The target is a type II toxin-antitoxin system VapC family toxin from Verrucomicrobiales.

Target sequence: MDYLLDTHTLLRALFEPTKLGKKTRKLIEDTLNSIHVSPISYWEISLKHGLGKLILPKTDPSEIPQACRDQGFTASPASADVLSTFHQLPVNADHRDPFKRLIIWQAIQNGHALVSRDRSMAFYIDHGLKLAK

Starting antibody Fv, numbered sequentially along each chain: VH: DVKLVESGGGLVKLGGSLKLSCAASGFTFSKYHMSWVRQTPEKRLELVAVIYKDGDKIYYPDTVKGRFTISRDNAQNTLYLQMSSLKSEDTALYYCAREDYFFVFAMEYWGQGTTLTVSS VL: DVVMTQTPLSLPVSLGDQASISCRSSQSPKDIDAIKNLHWYLQKPGQSPKLLIYKESLRFSGVPDRFSGSGSGTDFTLKISRVEAEDLGVYFCSQLYGDQETFGGGTKLEIK

Computed backbone of the complex, before any changes:
Amino acid sequence: MDYLLDTHTLLRALFEPTKLGKKTRKLIEDTLNSIHVSPISYWEISLKHGLGKLILPKTDPSEIPQACRDQGFTASPASADVLSTFHQLPVNADHRDPFKRLIIWQAIQNGHALVSRDRSMAFYIDHGLKLAK
Amino acid sequence: DVKLVESGGGLVKLGGSLKLSCAASGFTFSKYHMSWVRQTPEKRLELVAVIYKDGDKIYYPDTVKGRFTISRDNAQNTLYLQMSSLKSEDTALYYCAREDYFFVFAMEYWGQGTTLTVSS
Amino acid sequence: DVVMTQTPLSLPVSLGDQASISCRSSQSPKDIDAIKNLHWYLQKPGQSPKLLIYKESLRFSGVPDRFSGSGSGTDFTLKISRVEAEDLGVYFCSQLYGDQETFGGGTKLEIK
């Protein structure tokens, strides 16, 4: 099964795995699953860190791609087609974060199930999003 | 076997200077962040300094910032702490610690420590 | 700045008792998303501190399963289900916030 992590779930998987919840932790640790990471998450982390809005434990954001590789996570590119068609994702007044919306769009277009605890993701199920259970 | 051996401790007068060394062996030194942690006479533990594996990022708490300099020589597998403008509050047992690789973020291995005594 | 408050300062026990040690951290500013890691160390008499539990509840290599860690929000607990003689010493919690590691004041586990 192919899963895409949202940025919050990625950060928990790397830095706070005990806060994932048992079901999500088992999903990520199961070697039969392919766990994907979006470049949008790397950009979000680097941007927020540089602004002082995200504090990481003894980690520079440039170390995160290698940490993901060491965990066996797959780099999942955001293609030009994904990026250039992002406008087709309907706008939810309660969910305007462009990083999260791009990650959602990537998951829809690539057929990946999104791993997220954000309740606003339910809006996107009607627009083709699969959510990890 | 991971081994960390601190040296260079001693008795120093107020306002004096001293350099501590930590010889590391049993692991690829250049892959790990390293730190100095001290234990006061009251047995409290305090972070003194952190240096990243490439030496490109360094952190000091305010209590030592501007007075202490952490450095590393990855070719010689040695960590250093240069201390100056020493105060009585700097009297402590100084440990060298290896920060674990990315997934633990804790001080897995500690040396035996070297004692600094600052006298008036 | 992170402040760690550790209780009790001294915990007298009989061998075989359950022991529970508490650690409380200060809250982060709400406008900053901070990922904080909480760890537990044991310093036996005459020894350096040794890592026991990392990231709140994960046992470090070689640590017996009678040790367990838990936490919620800013409150954290270390439990020892049945105290053995080799468990005696001083327990420290710590929290990593960015590059800053802050230690609690310690809890001495000792025989009644």

All structures and outcomes here come from computation, and none is measured by experiment.

The first design replaces light-chain E with L at position 56, which is predicted to be strongly unfavorable for binding. This CDR-L2 glutamate only grazes the target's K19, and with leucine the complex has no reliable model. So slight a contact does not explain so large a loss.

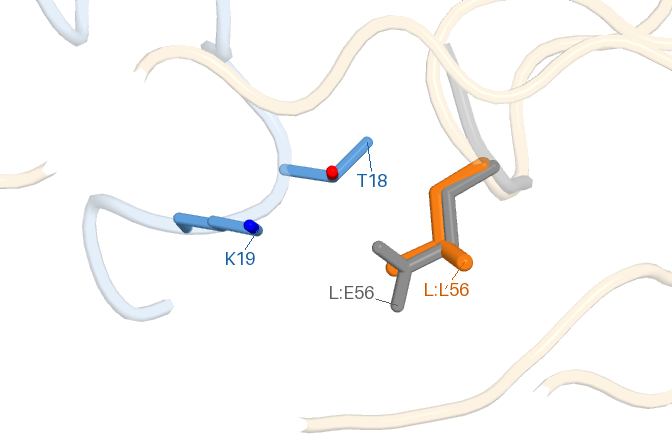
Light-chain E to L at position 56, overlaid on the earlier pose near target T18 and K19, with the old side chain gray, the new one orange and target residues blue. Dashes in these pictures mark polar contacts in a single prediction; the text counts only contacts that most of the models share.

The predicted outcome of heavy-chain H to Y at position 33 is no real change in binding. The CDR-H1 histidine hydrogen-bonds to the backbone of target K58, whereas tyrosine merely brushes K58 and E63. Heavy-chain Y52 picks up a bond to that backbone, perhaps compensating, although other contacts lapse. The starting design stays.

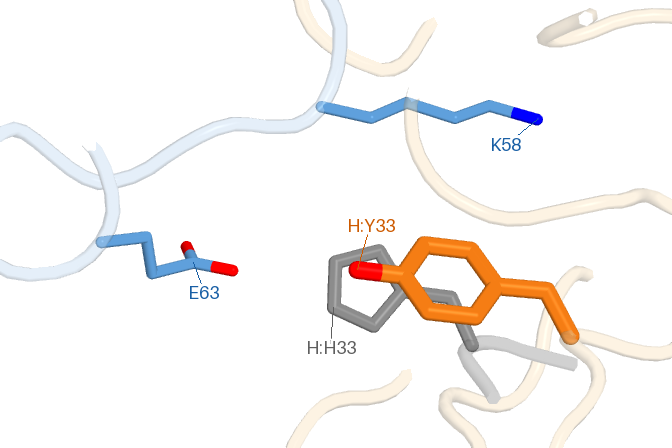
Heavy-chain H to Y at position 33, with target K58 and E63.

Light-chain N to V at position 37 looks like a wash in the model. The CDR-L1 asparagine bonds to the backbone of target F15 and rests against P57, while valine hardly reaches F15. Contacts reshuffle elsewhere, and the hydrogen bond appears dispensable. Valine is not kept.

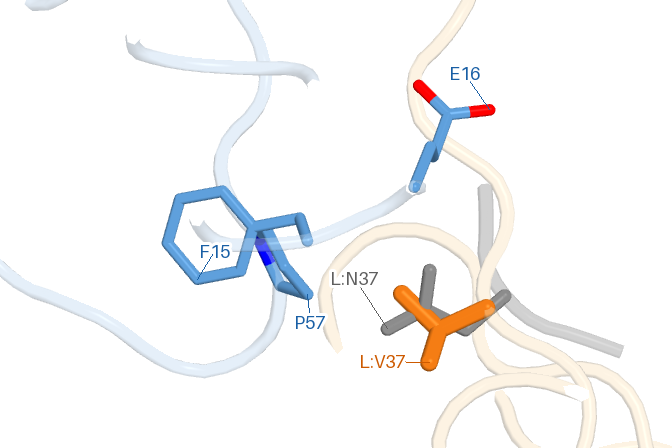
Light-chain N to V at position 37, with target F15, E16 and P57.

For heavy-chain Y to V at position 52, the computed verdict is a badly impaired binder. The CDR-H2 tyrosine lies against target K58 and T59 and bonds to the T59 backbone. Valine yields no dependable pose, plausibly because it has neither the reach nor the hydroxyl.

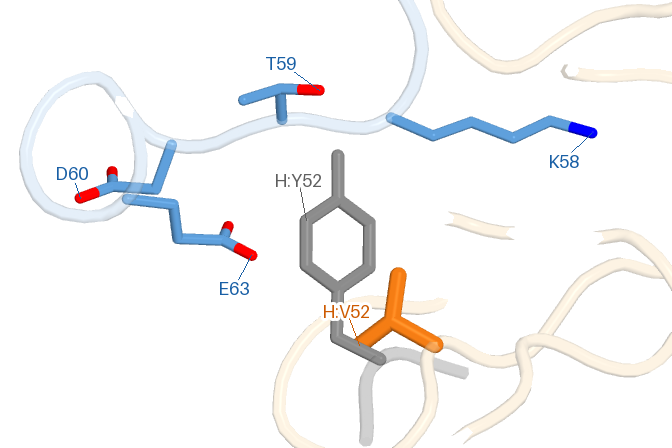
Heavy-chain Y to V at position 52, with target K58, T59, D60 and E63.

Under heavy-chain F to G at position 105, the interface is expected to become much weaker. This CDR-H3 phenylalanine packs against target F15, and the glycine variant cannot be placed with confidence. Removing the side chain altogether may leave a cavity and loosen the loop.

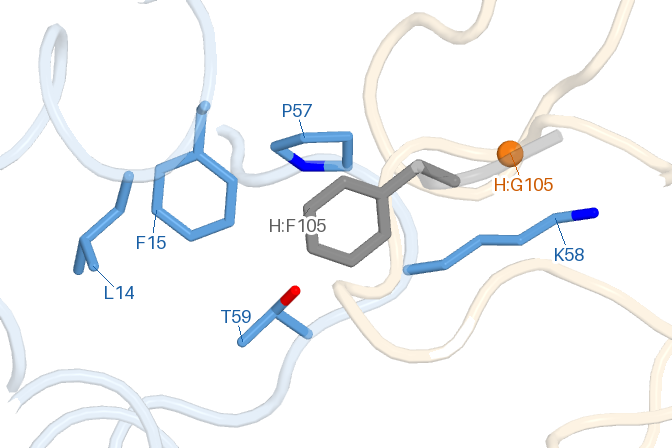
Heavy-chain F to G at position 105, overlaid on the earlier pose near target L14, F15, P57, K58 and T59.

Light-chain K to F at position 55 is predicted to be unfavorable. The CDR-L2 lysine lies along target F15 and P17 and bonds to the L14 backbone. Phenylalanine keeps that packing and makes a main-chain bond to T18, but the L14 bond goes. This site seems to prefer a flexible side chain with a donor at its tip.

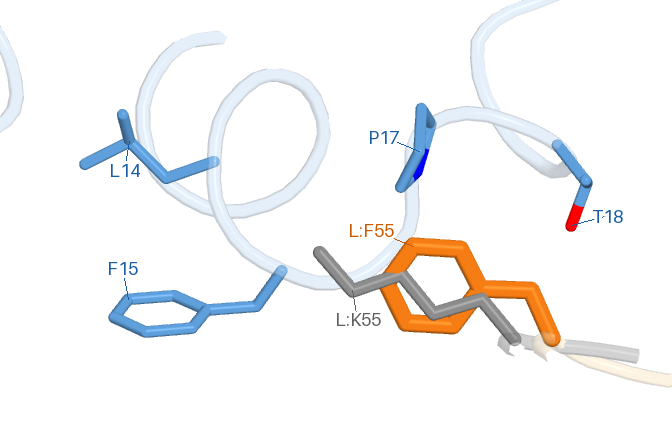
Light-chain K to F at position 55, with target L14, F15, P17 and T18.

The modelled outcome of light-chain D to Y at position 33 is a gain in binding. Both residues make backbone-to-backbone bonds with target K53 and I55 and touch L54, but tyrosine also reaches H8 and L11. An aromatic ring probably suits this largely nonpolar patch better than a short carboxylate. This becomes the best design so far.

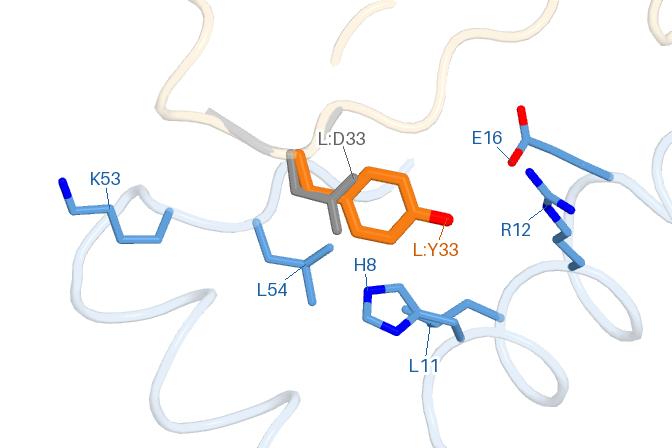
Light-chain D to Y at position 33, with target H8, L11, R12, E16, K53 and L54.

On that background, light-chain N to L at position 37 looks like an improvement in predicted binding. Asparagine now offers only its bond to the backbone of target F15, and leucine trades this for packing on P57. Since valine brought nothing earlier, reach probably matters as well as hydrophobicity. Leucine is carried forward with light-chain Y33.

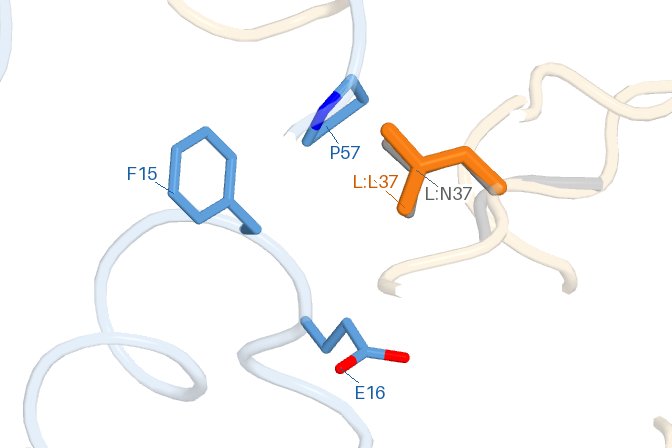
Light-chain N to L at position 37, with target F15, E16 and P57.

The next design pairs heavy-chain Y to F at position 52 with light-chain Y to N at position 33, and the computed verdict is a far poorer binder than the best design so far. Phenylalanine still packs on target K58 and adds T59. Asparagine gives up H8, L11, L54 and the backbone bond to K53, though it touches K53 and keeps the bond to I55. Those losses make the light chain the likelier cause, but the two replacements cannot be separated.

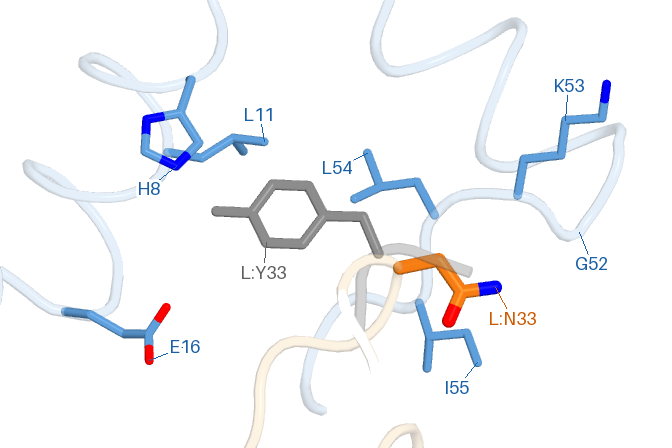
Light-chain Y to N at position 33, with target H8, L11, E16, K53, L54 and I55.

Under light-chain I to E at position 35, the predicted interface becomes much weaker. Isoleucine nestles among target L11, F15, E16 and P57. Glutamate keeps the backbone bond to I55 and even forms a salt bridge with R12, but it loses L11 and sits close to the like charge of E16. Repulsion and the burial of a carboxylate probably outweigh the new ion pair.

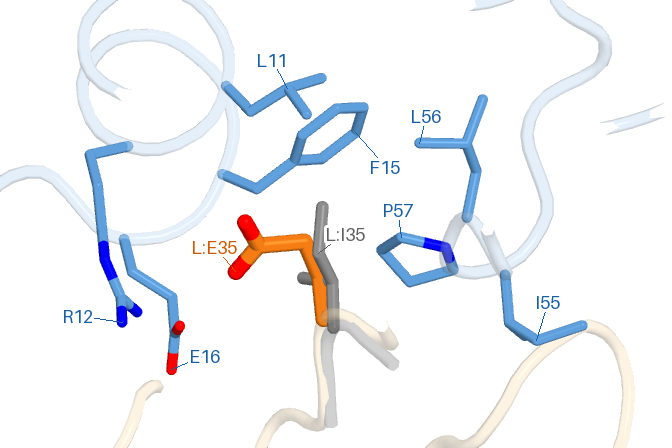
Light-chain I to E at position 35, with target L11, R12, F15, E16, I55 and P57.

Heavy-chain F to L at position 102, together with light-chain L to T at position 37, is computed to be unfavorable. Neither residue at heavy-chain 102 holds a lasting contact here, and threonine drops leucine's packing on target P57. That fits a need for a longer nonpolar side chain at light-chain 37, though either replacement could contribute.

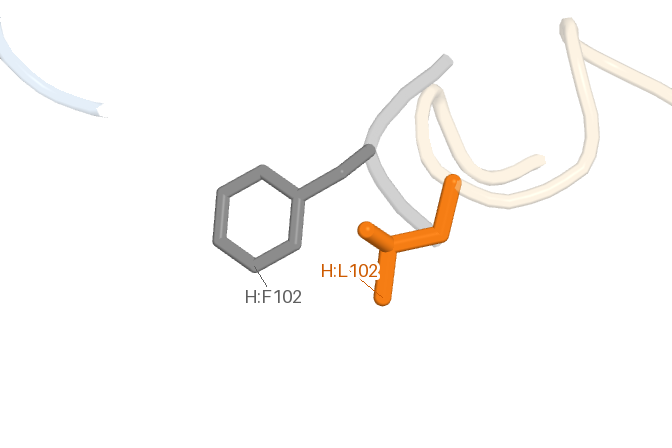
Heavy-chain F to L at position 102, with the old binder overlaid on the new pose and no target residue near enough to draw.

The expected outcome of light-chain I to E at position 32 is a loss of binding. Isoleucine packs against target I55, while glutamate only skims H8. Next door, light-chain D31 loses its salt bridge to target K53, and light-chain Y33 its bonds to H8 and K53. The isoleucine may help seat this stretch of CDR-L1.

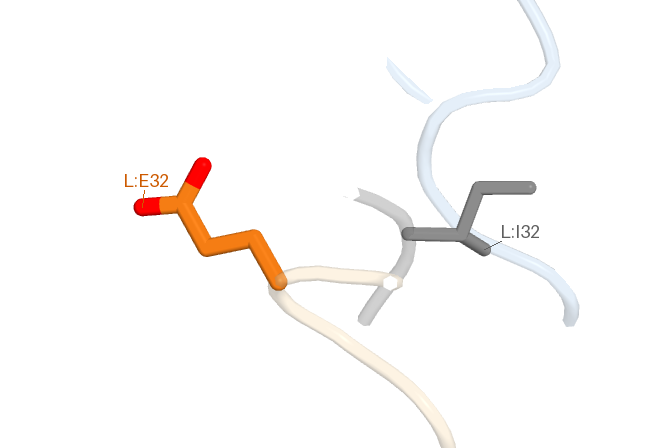
Light-chain I to E at position 32, with the old binder overlaid on the new pose and no target residue near enough to draw.

Heavy-chain F to I at position 102, combined with heavy-chain F to N at position 105, looks like a step forward in the model. Position 102 goes from no stable contact to packing on target L14, F15 and T59. Position 105 exchanges packing on F15, P57 and K58 for a hydrogen bond to the P57 backbone. Isoleucine may take over the nonpolar role while asparagine supplies an anchor that glycine could not. The credit belongs to the pair, and both enter the best design so far.

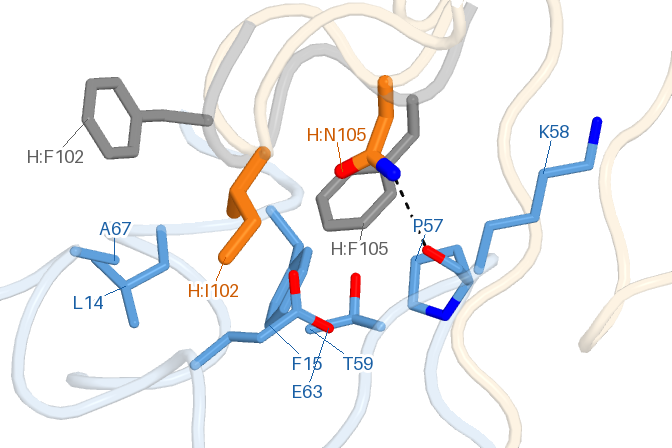
Heavy-chain F to I at position 102 and F to N at position 105, with the old binder overlaid on the new pose near target L14, F15, P57, K58 and T59.

For heavy-chain E to D at position 99, the predicted verdict is an equivalent binder. Both acids pack against target K58 and form a salt bridge with it, so the shorter side chain apparently still reaches. Glutamate stays.

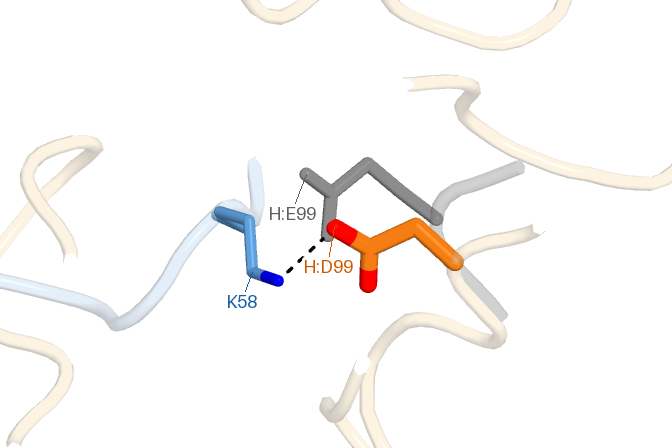
Heavy-chain E to D at position 99, with target K58.

Under light-chain A to I at position 34 and light-chain L to F at position 58, the modelled interface becomes weaker. Isoleucine touches target I55 just as alanine does, and phenylalanine adds P17 and R25 to the existing T18 contact. Elsewhere, light-chain Y97 leaves target I55 and heavy-chain Y52 leaves D60. The added bulk may shift the fit, but the contacts do not say which replacement is responsible.

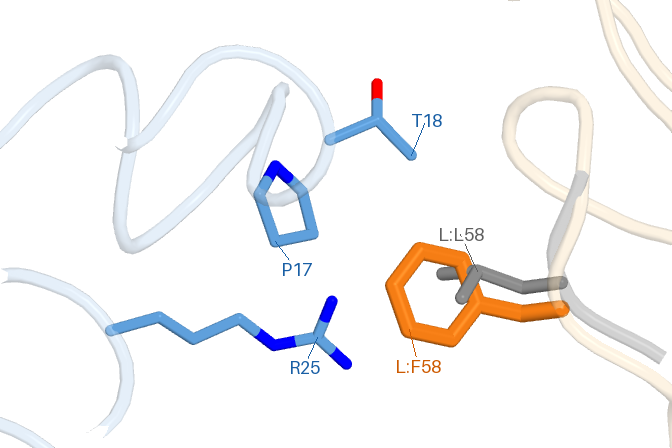
Light-chain L to F at position 58, with target P17, T18 and R25.

Heavy-chain E to Q at position 99, with heavy-chain N to D at position 105, is predicted to be unfavorable. Glutamine reduces the salt bridge with target K58 to a hydrogen bond. Aspartate touches P57 but loses the bond to its backbone, as expected of a side chain unable to donate one. Either loss could account for the result.

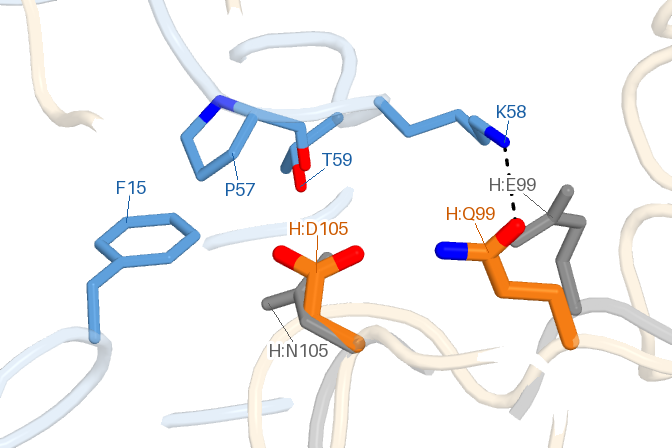
Heavy-chain N to D at position 105 and E to Q at position 99, with target F15, P57, K58 and T59.

The best design overall carries light-chain D to Y at position 33 and N to L at position 37, plus heavy-chain F to I at position 102 and F to N at position 105. Its interface is confidently modelled, and its predicted binding is far better than that of the start.

Final sequence: VH: DVKLVESGGGLVKLGGSLKLSCAASGFTFSKYHMSWVRQTPEKRLELVAVIYKDGDKIYYPDTVKGRFTISRDNAQNTLYLQMSSLKSEDTALYYCAREDYIFVNAMEYWGQGTTLTVSS VL: DVVMTQTPLSLPVSLGDQASISCRSSQSPKDIYAIKLLHWYLQKPGQSPKLLIYKESLRFSGVPDRFSGSGSGTDFTLKISRVEAEDLGVYFCSQLYGDQETFGGGTKLEIK

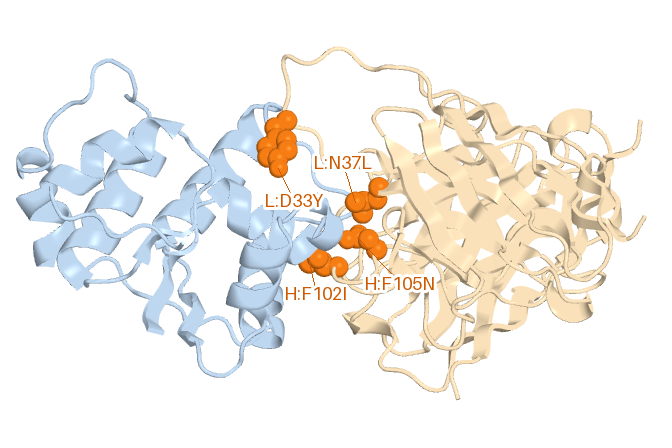
The whole final complex, with the target pale blue, the binder pale orange and the side chains that differ from the start as orange spheres.

The predictions favor a binder that grips the target's loop from K53 to T59 and covers the neighboring surface at H8, L11, L14 and F15. In the light chain, CDR-L1 pairs with that loop's backbone and does best with an aromatic residue at 33 and sizeable aliphatic ones at 32, 35 and 37. Lysine at 55 bonds to the target's backbone at L14 and F15. In the heavy chain, the models favor tyrosine at 52 against target K58 and T59, and either acid at 99 facing K58. They also favor isoleucine at 102 on the nonpolar patch, paired with asparagine at 105 bonding to target P57.

The predictions argue against glutamate at light-chain 32 or 35, phenylalanine at light-chain 55, and enlarging light-chain 34 and 58 together. They also disfavor cutting heavy-chain 52 down to valine or 105 to glycine, and swapping the acid and amide at heavy-chain 99 and 105. Light-chain E56 is best left in place, although its contacts do not reveal why.